Researcher: The target is a MafI family immunity protein from Burkholderiales.

Target sequence: MSNRTLIERIESGLADIRAGKISARTFAEIVRNNGRALEGMPYALIREFELLALELEIADWYVEDGFSPELAPLLVKTQAWLAMLPRDV

Starting nanobody, numbered sequentially along the chain: DVQLVESGGGLVQPGGSLRLSCAASGFTLSTYNMGWFRQAPGKEREFIGSIYRGIDSVFYAVSEKGRFTISRDNSKNTLYLQMNSLRPEDTAVYYCAAATLRGGSRAFQYWGQGTLVTVSS

Here is the predicted structure of the unmutated complex.
């Protein structure tokens, strides 16, 4: 599977969570699973998506506890991370 | 003995700033999920935000609107709440809290006494 296809899956998930269609936990799974399949990744970008996925999972735990955490900063960070990825590897 | 002591509250004019401190004793603050809450007169306690144990990630309530910043100084075992652009609606007793369990309904078991912030001209 190409990096382009994996990135497109994460981008689709980002649109879905912004639209309220999926949970932060579901998006964390999308980021983690597709991110780990990317090839040619600098270590810094690997560390970044692993942290993003953890942060999304933590945000979901706060939602389950009845809190209303703001997700927008995490989604902005995810979008910025996506822009740095090697699409044609 | 787990203890949390808030300080730094007081009277401030609209548009002003305050930094609240929460000194922890009886535990290492960085091993707990730490949060800030507030309760205005006649209202339910409101979540402001939290910092998750073992990482520097901070999770703010949707209603916070970017005026508040939570930070931690592990060398001083102290949690901070920096509040900017204060409004009369921010008048409340501010509490820090600590939790030992990840994300559960019993998340925040230890609470400080609170520190009063009054925003008025």
């Amino acid at each position: 599977m190409s990096n382009r296809t994996l990135i497109e899956r994460i981008e689709s998930g980002l649109a879905d969570i912004r639209a309220g269609k999926i949970s932060a936990r579901t998006f964390a799974e999308i980021v983690r699973n597709n991110g780990r399949a990317l090839e040619g990744m600098p270590y810094a970008l690997i560390r970044e998506f692993e942290l993003l996925a953890l942060e999304l999972e933590i945000a979901d735990w706060y939602v389950e506890d009845g809190f209303s955490p703001e997700l927008a900063p995490l989604l902005v960070k995810t979008q910025a991370w996506l822009a740095m990825l090697p699409r044609d590897v | 003995d787990v203890q949390l002591v808030e300080s730094g509250g007081g009277l401030v004019q609209p548009g002003g700033s305050l930094r609240l401190s929460c000194a922890a004793s009886g535990f290492t603050l960085s091993t707990y999920n730490m949060g800030w809450f507030r309760q205005a007169p006649g209202k339910e306690r409101e979540f402001i935000g939290s910092i998750y144990r073992g990482i520097d990630s901070v999770f703010y309530a949707v209603s916070e609107k970017g005026r508040f910043t939570i930070s931690r100084d592990n060398s001083k075992n102290t949690l901070y709440l920096q509040m900017n652009s204060l409004r009369p609606e921010d008048t409340a007793v501010y509490y820090c809290a600590a939790a030992t369990l990840r994300g559960g309904s019993r998340a925040f078991q230890y609470w400080g006494q609170g520190t009063l912030v009054t925003v008025s001209s």

Modeller: Every structure and binding effect here is predicted rather than measured.

Researcher: What does Ile55Val do in the binder's CDR2?

Modeller: The starting design has no reliable placement on the target, so Ile55 has no known partners. The mutation is computed to be unfavorable. The variant cannot be placed either, leaving no contacts to explain the result. The starting design remains our template, the best sequence so far.

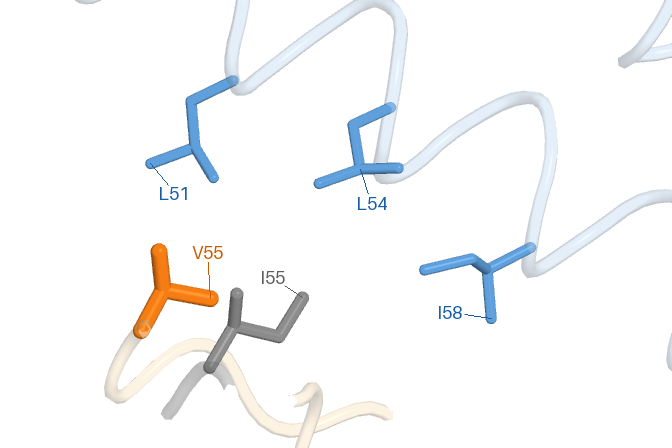
Ile55Val near target Leu51, Leu54 and Ile58, with the old side chain gray, the new one orange and target residues blue. Each close-up shows one of several predicted models, with close polar atoms joined by dashes; the text follows the consensus of the predictions, so the two can differ.

Researcher: What about Arg102Tyr with Ser105Ile, in CDR3?

Modeller: Neither old residue has assignable contacts. This pair is computed to be strongly favorable and becomes the template. A well-defined complex appears: Tyr102 rests against target Leu54 and Trp61, while Ile105 contacts target Asp65 and Phe67 and makes a backbone hydrogen bond to Asp65. Covering nonpolar surface may help, but this variant cannot separate the two mutations.

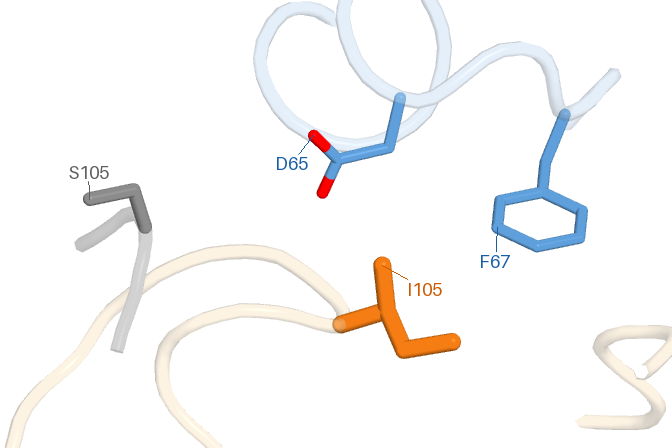
Ser105Ile beside target Asp65 and Phe67, with the old binder overlaid on the new pose.

Researcher: How does Tyr102Phe fare, changing the ring that meets target Leu54 and Trp61?

Modeller: Removing the hydroxyl is computed to be strongly unfavorable, and the binder's placement becomes uncertain. The contacts do not explain this, since Tyr102 shows no hydrogen bond to the target. An aromatic ring alone appears insufficient.

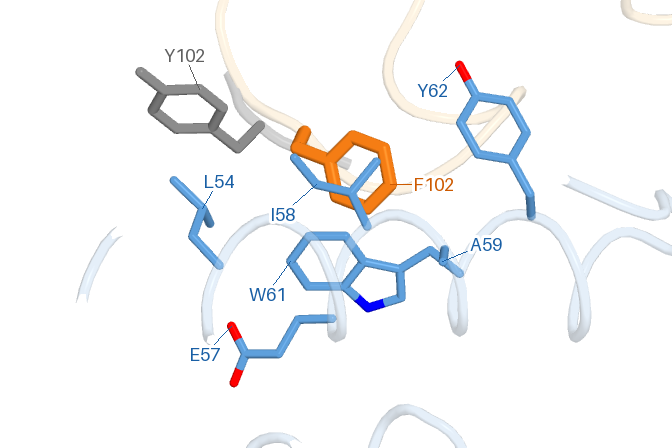
Tyr102Phe overlaid on the template's pose, near target Leu54, Ile58 and Trp61.

Researcher: And Gly103Tyr together with Ile105Trp?

Modeller: In CDR3, Gly103 only grazes target Trp61 and Tyr62, while Ile105 lies against target Asp65 and Phe67. The combination is computed to be highly unfavorable, with no dependable complex. Two large rings may crowd the loop against the target helix, though either could be responsible.

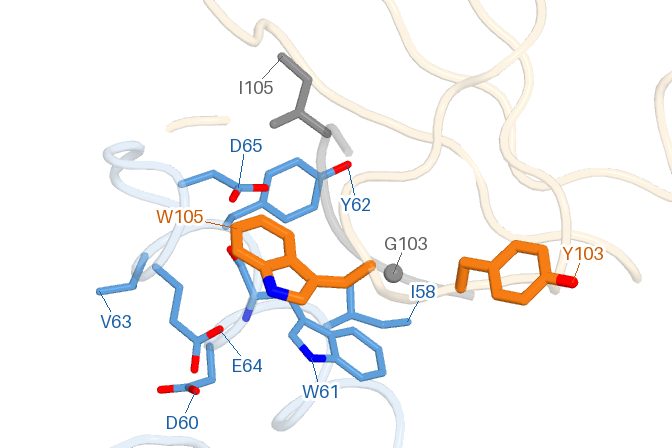
Gly103Tyr and Ile105Trp overlaid on the template's pose, near target Trp61, Tyr62 and Asp65.

Researcher: Suppose Ile105Met is paired with Arg106His.

Modeller: Next to Ile105 and its contacts with target Asp65 and Phe67, binder Arg106 leans on Asp65 and forms a salt bridge with it. This variant is computed to be strongly unfavorable and cannot be placed reliably. Histidine is shorter and mostly neutral, so it probably gives up the salt bridge, but methionine's share is unknown.

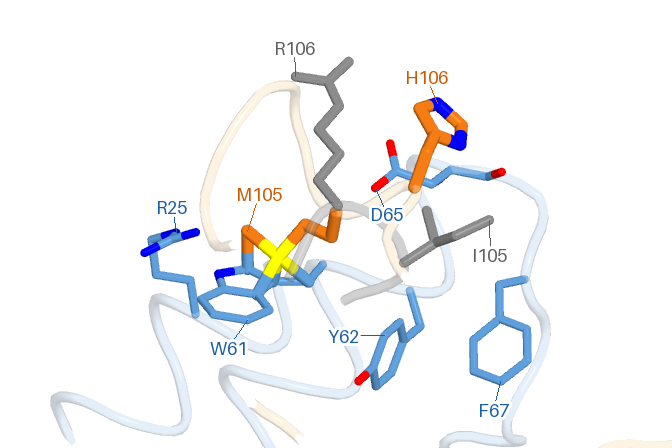
Ile105Met and Arg106His near target Trp61, Tyr62, Asp65 and Phe67.

Researcher: What happens with Ile55Val and Arg106Lys?

Modeller: In this template Ile55 touches target Leu54 and Glu55, and Arg106 pairs with target Asp65. Together the mutations are computed to be very unfavorable, leaving the pose unresolved. Valine offers less packing surface, and lysine keeps the charge but lacks arginine's broad, flat end. Either loss could matter, and Ile55Val alone is also unfavorable in the starting design.

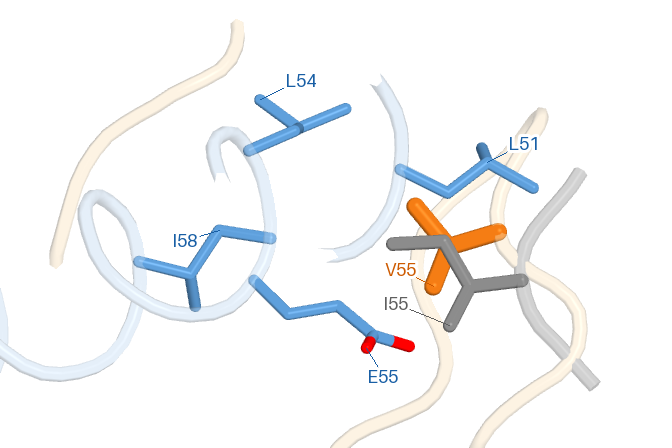
Ile55Val near target Leu51, Leu54, Glu55 and Ile58.

Researcher: What if Tyr102Arg restores the starting residue there?

Modeller: That removes the ring lying against target Leu54 and Trp61, and is computed to be strongly unfavorable. The defined pose disappears even though Ile105 stays. This points to Tyr102 as the source of the earlier gain, perhaps because it suits that nonpolar patch better than a flexible, charged side chain.

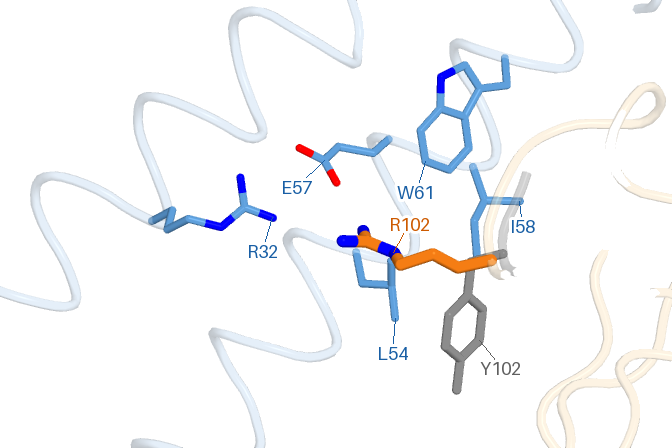
Tyr102Arg overlaid on the template's pose, near target Leu54, Glu57 and Trp61.

Researcher: And the other reversal, Ile105Ser?

Modeller: Ile105 contacts target Asp65 and Phe67, with a backbone hydrogen bond to the aspartate. Serine is computed to be favorable, so the template now carries only Arg102Tyr. Ser105 keeps the backbone bond, adds another hydrogen bond to Asp65 and touches target Tyr62. A small hydroxyl probably suits the carboxylate better than a hydrocarbon does.

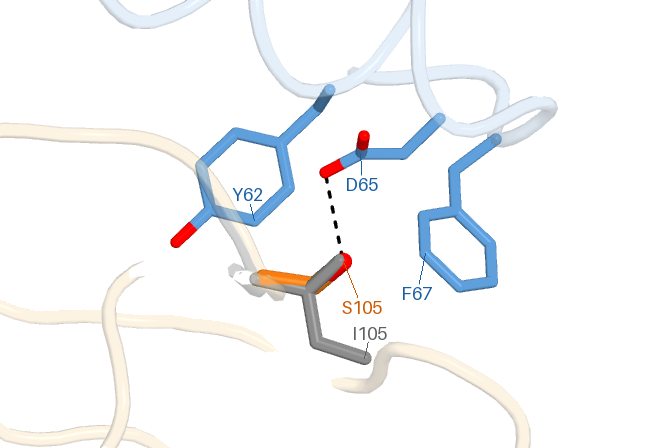
Ile105Ser beside target Tyr62, Asp65 and Phe67.

Researcher: In CDR2, how do Tyr52Ser and Ser57Lys fare together?

Modeller: Tyr52 sits against target Ile58 and Tyr62 and hydrogen bonds to the latter, while Ser57 hydrogen bonds to target Glu55. Replacing both is computed to be highly unfavorable, and no trustworthy pose remains. Losing the ring's packing is a plausible cause, although the long lysine may also fit poorly.

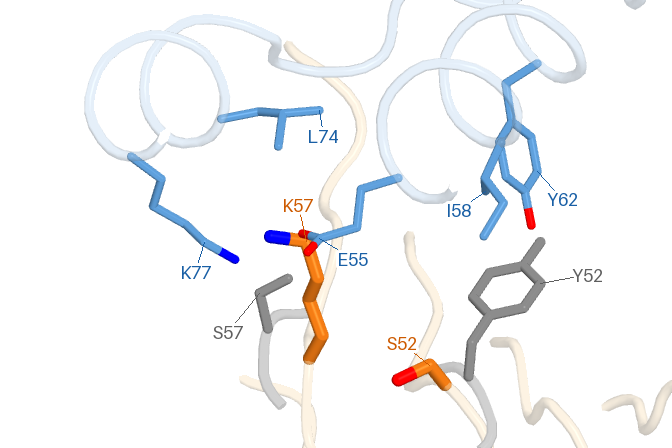
Tyr52Ser and Ser57Lys overlaid on the template's pose, near target Glu55, Ile58, Tyr62 and Lys77.

Researcher: What does Phe59His do?

Modeller: Phe59, also in CDR2, lies against target Glu55 and Ile58. Histidine there is computed to be strongly unfavorable, with the binder's position left uncertain. Its smaller, more polar ring likely covers the target's isoleucine less well.

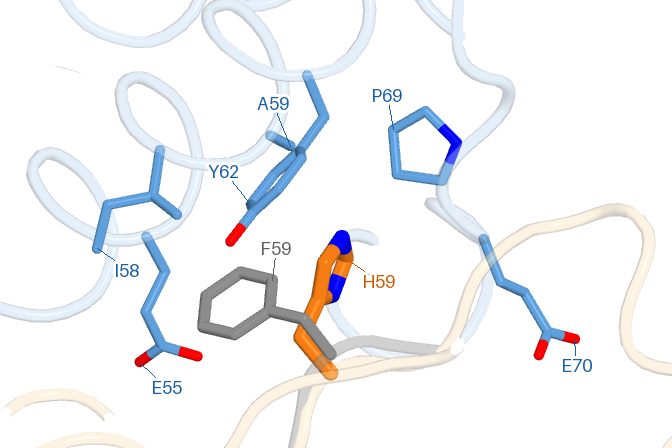
Phe59His overlaid on the template's pose, near target Glu55, Ile58 and Tyr62.

Researcher: How about Tyr52Gln with Gly104Ile?

Modeller: Tyr52 engages target Ile58 and Tyr62, while Gly104 in CDR3 just brushes target Trp61, Tyr62 and Asp65. The pair is computed to be very unfavorable and yields no clear complex. Glutamine can hydrogen bond but has no aromatic face, and isoleucine adds bulk where there may be little room. Their effects cannot be separated.

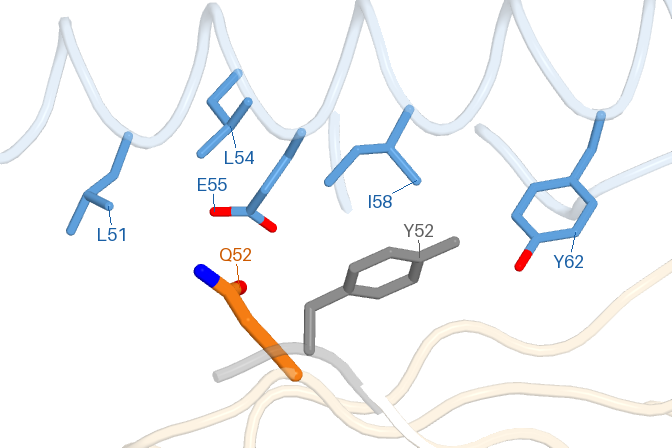
Tyr52Gln overlaid on the template's pose, near target Glu55, Ile58 and Tyr62.

Researcher: And Tyr52Arg on its own?

Modeller: Exchanging the ring on target Ile58 and Tyr62 for arginine is computed to be strongly unfavorable. No new contacts can be assigned. This single mutation shows that the position matters in itself, possibly because a charge is hard to accommodate against those largely nonpolar side chains.

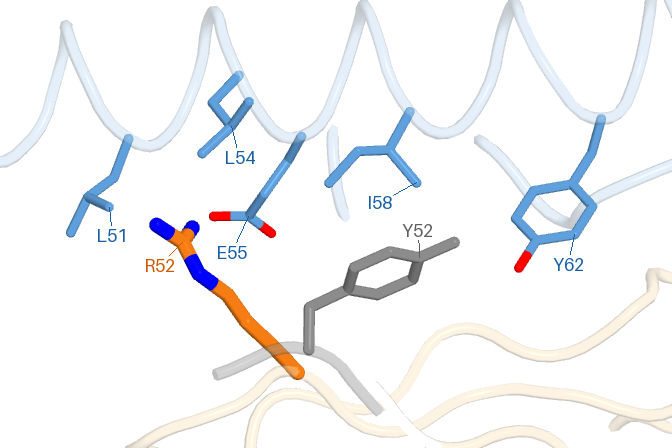
Tyr52Arg overlaid on the template's pose, near target Glu55, Ile58 and Tyr62.

Researcher: What about Tyr52Leu, at that same contact with target Ile58 and Tyr62?

Modeller: Leucine too is computed to be strongly unfavorable, again without a reliable pose. Hydrophobicity alone seems inadequate. Taken together, the substitutions suggest that this site needs tyrosine's combination of a flat ring and a hydrogen-bonding tip.

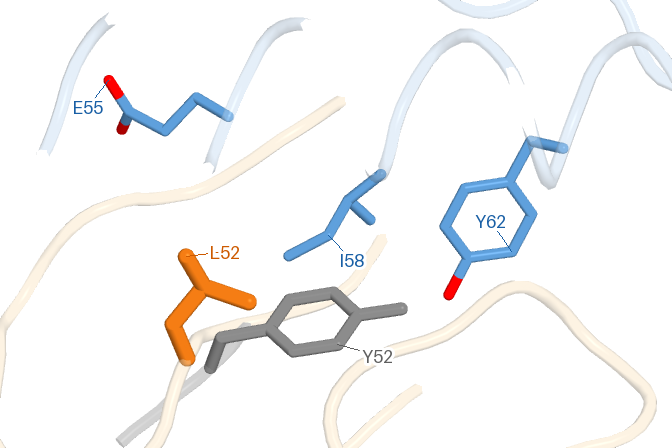
Tyr52Leu beside target Glu55, Ile58 and Tyr62.

Researcher: What comes of Ile55Leu plus Ser105Val?

Modeller: Ile55 touches target Leu54 and Glu55, and Ser105 touches target Tyr62 and hydrogen bonds to Asp65. The variant is computed to be unfavorable, though its pose stays defined. Leu55 keeps Glu55 but trades Leu54 for target Leu51. Val105 contacts target Tyr62, Asp65 and Phe67, retaining only the backbone hydrogen bond. Either the shifted packing or the missing hydroxyl could be the cost.

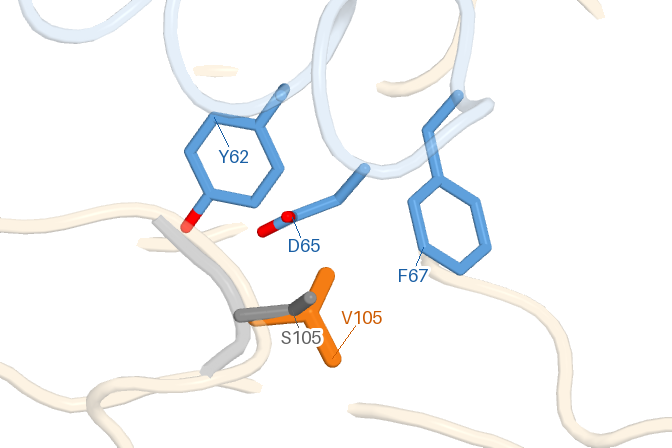
Ser105Val, from the paired variant, beside target Tyr62, Asp65 and Phe67.

Researcher: And Ser105Val alone?

Modeller: Replacing just the serine that bonds to target Asp65 is also computed to be unfavorable. Valine keeps the backbone bond and meets target Tyr62 and Phe67, but its side chain cannot hydrogen bond. As with isoleucine, nonpolar contact apparently fails to repay that loss, so the template keeps Ser105.

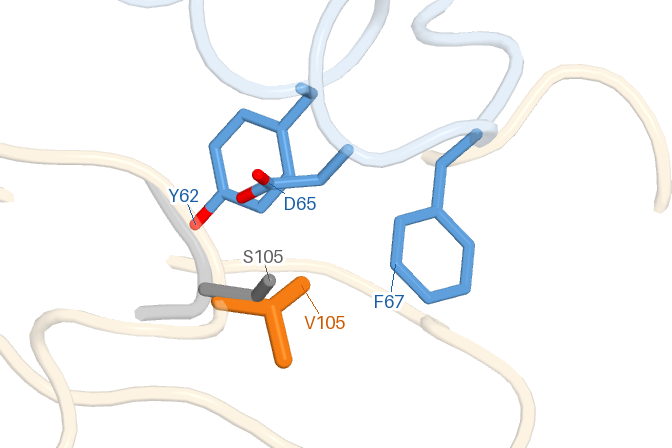
Ser105Val beside target Tyr62, Asp65 and Phe67.

Researcher: What does Ser57Thr do?

Modeller: Ser57 hydrogen bonds to target Glu55. The mutation is computed to be favorable and joins the template. Thr57 preserves that bond, gains one to target Lys77 and rests against target Leu74. The added methyl group probably supplies packing while helping to orient the hydroxyl between the charged residues.

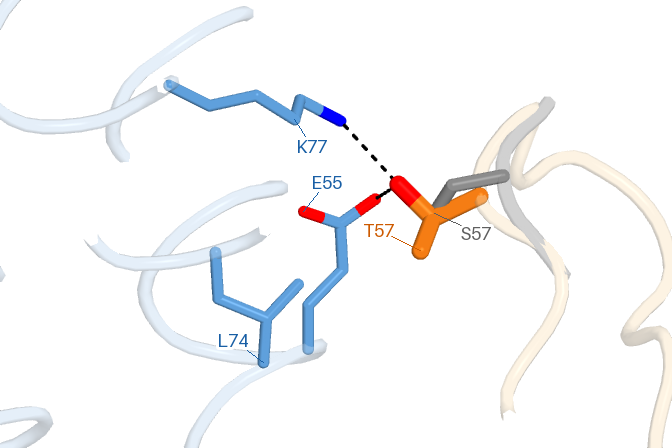
Ser57Thr beside target Glu55, Leu74 and Lys77.

Researcher: How does Gly104Leu with Ser105Asp compare?

Modeller: Gly104 makes only glancing contact with target Trp61, Tyr62 and Asp65, and Ser105 hydrogen bonds to that aspartate. These mutations are computed to be strongly unfavorable, and the binder can no longer be placed with confidence. Asp105 may repel target Asp65, and leucine may crowd the loop, but neither effect is isolated.

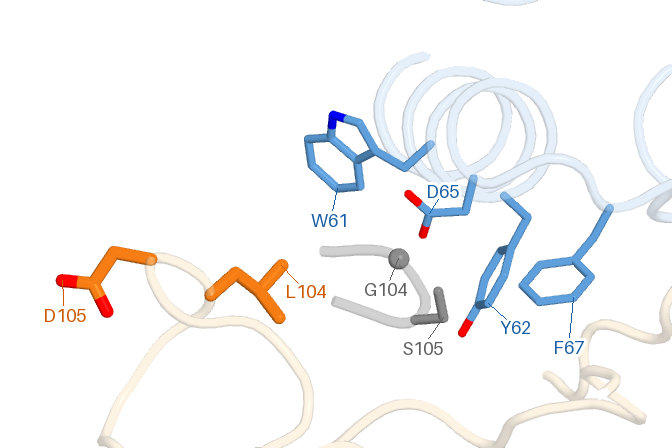
Gly104Leu and Ser105Asp overlaid on the template's pose, near target Trp61, Tyr62, Asp65 and Phe67.

Researcher: Which design ranks best overall?

Modeller: The template carrying Arg102Tyr and Ser57Thr: DVQLVESGGGLVQPGGSLRLSCAASGFTLSTYNMGWFRQAPGKEREFIGSIYRGIDTVFYAVSEKGRFTISRDNSKNTLYLQMNSLRPEDTAVYYCAAATLYGGSRAFQYWGQGTLVTVSS

Relative to the start, it is computed to be strongly favorable, and its interface is predicted with confidence.

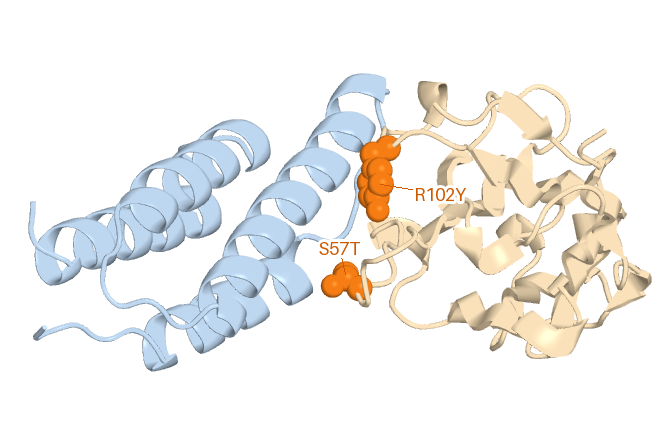
The whole final complex, with the target pale blue, the binder pale orange and side chains differing from the start as orange spheres.

Researcher: What does this target want from a binder?

Modeller: The predictions favor aromatic and nonpolar side chains along the target's helical surface. Binder Tyr102 and Ile55 cover target Leu54, binder Tyr52 and Phe59 cover target Ile58, and Tyr52 also hydrogen bonds to target Tyr62. Single mutations give the clearest support for the two binder tyrosines and Phe59.

Beside the target's charged residues, small hydroxyl side chains are favored: Thr57 for target Glu55 and Lys77, and Ser105 for target Asp65. Binder Arg106 also touches Asp65, although the final model shows no salt bridge.

Other modelled contacts are untested by mutation. Binder Ser50 hydrogen bonds to target Tyr62. In the framework, Phe47 meets target Tyr62 and Phe67, while Tyr60 and Val62 form backbone hydrogen bonds with target loop residues Glu70 and Ser68, respectively.

The predictions argue against replacing the binder's rings at 52, 59 and 102, even with phenylalanine at 102, and against branched hydrocarbons at 105. More tentatively, because the evidence comes from paired mutations, they favor keeping Gly103, Gly104 and Arg106, and avoiding a negative charge beside target Asp65.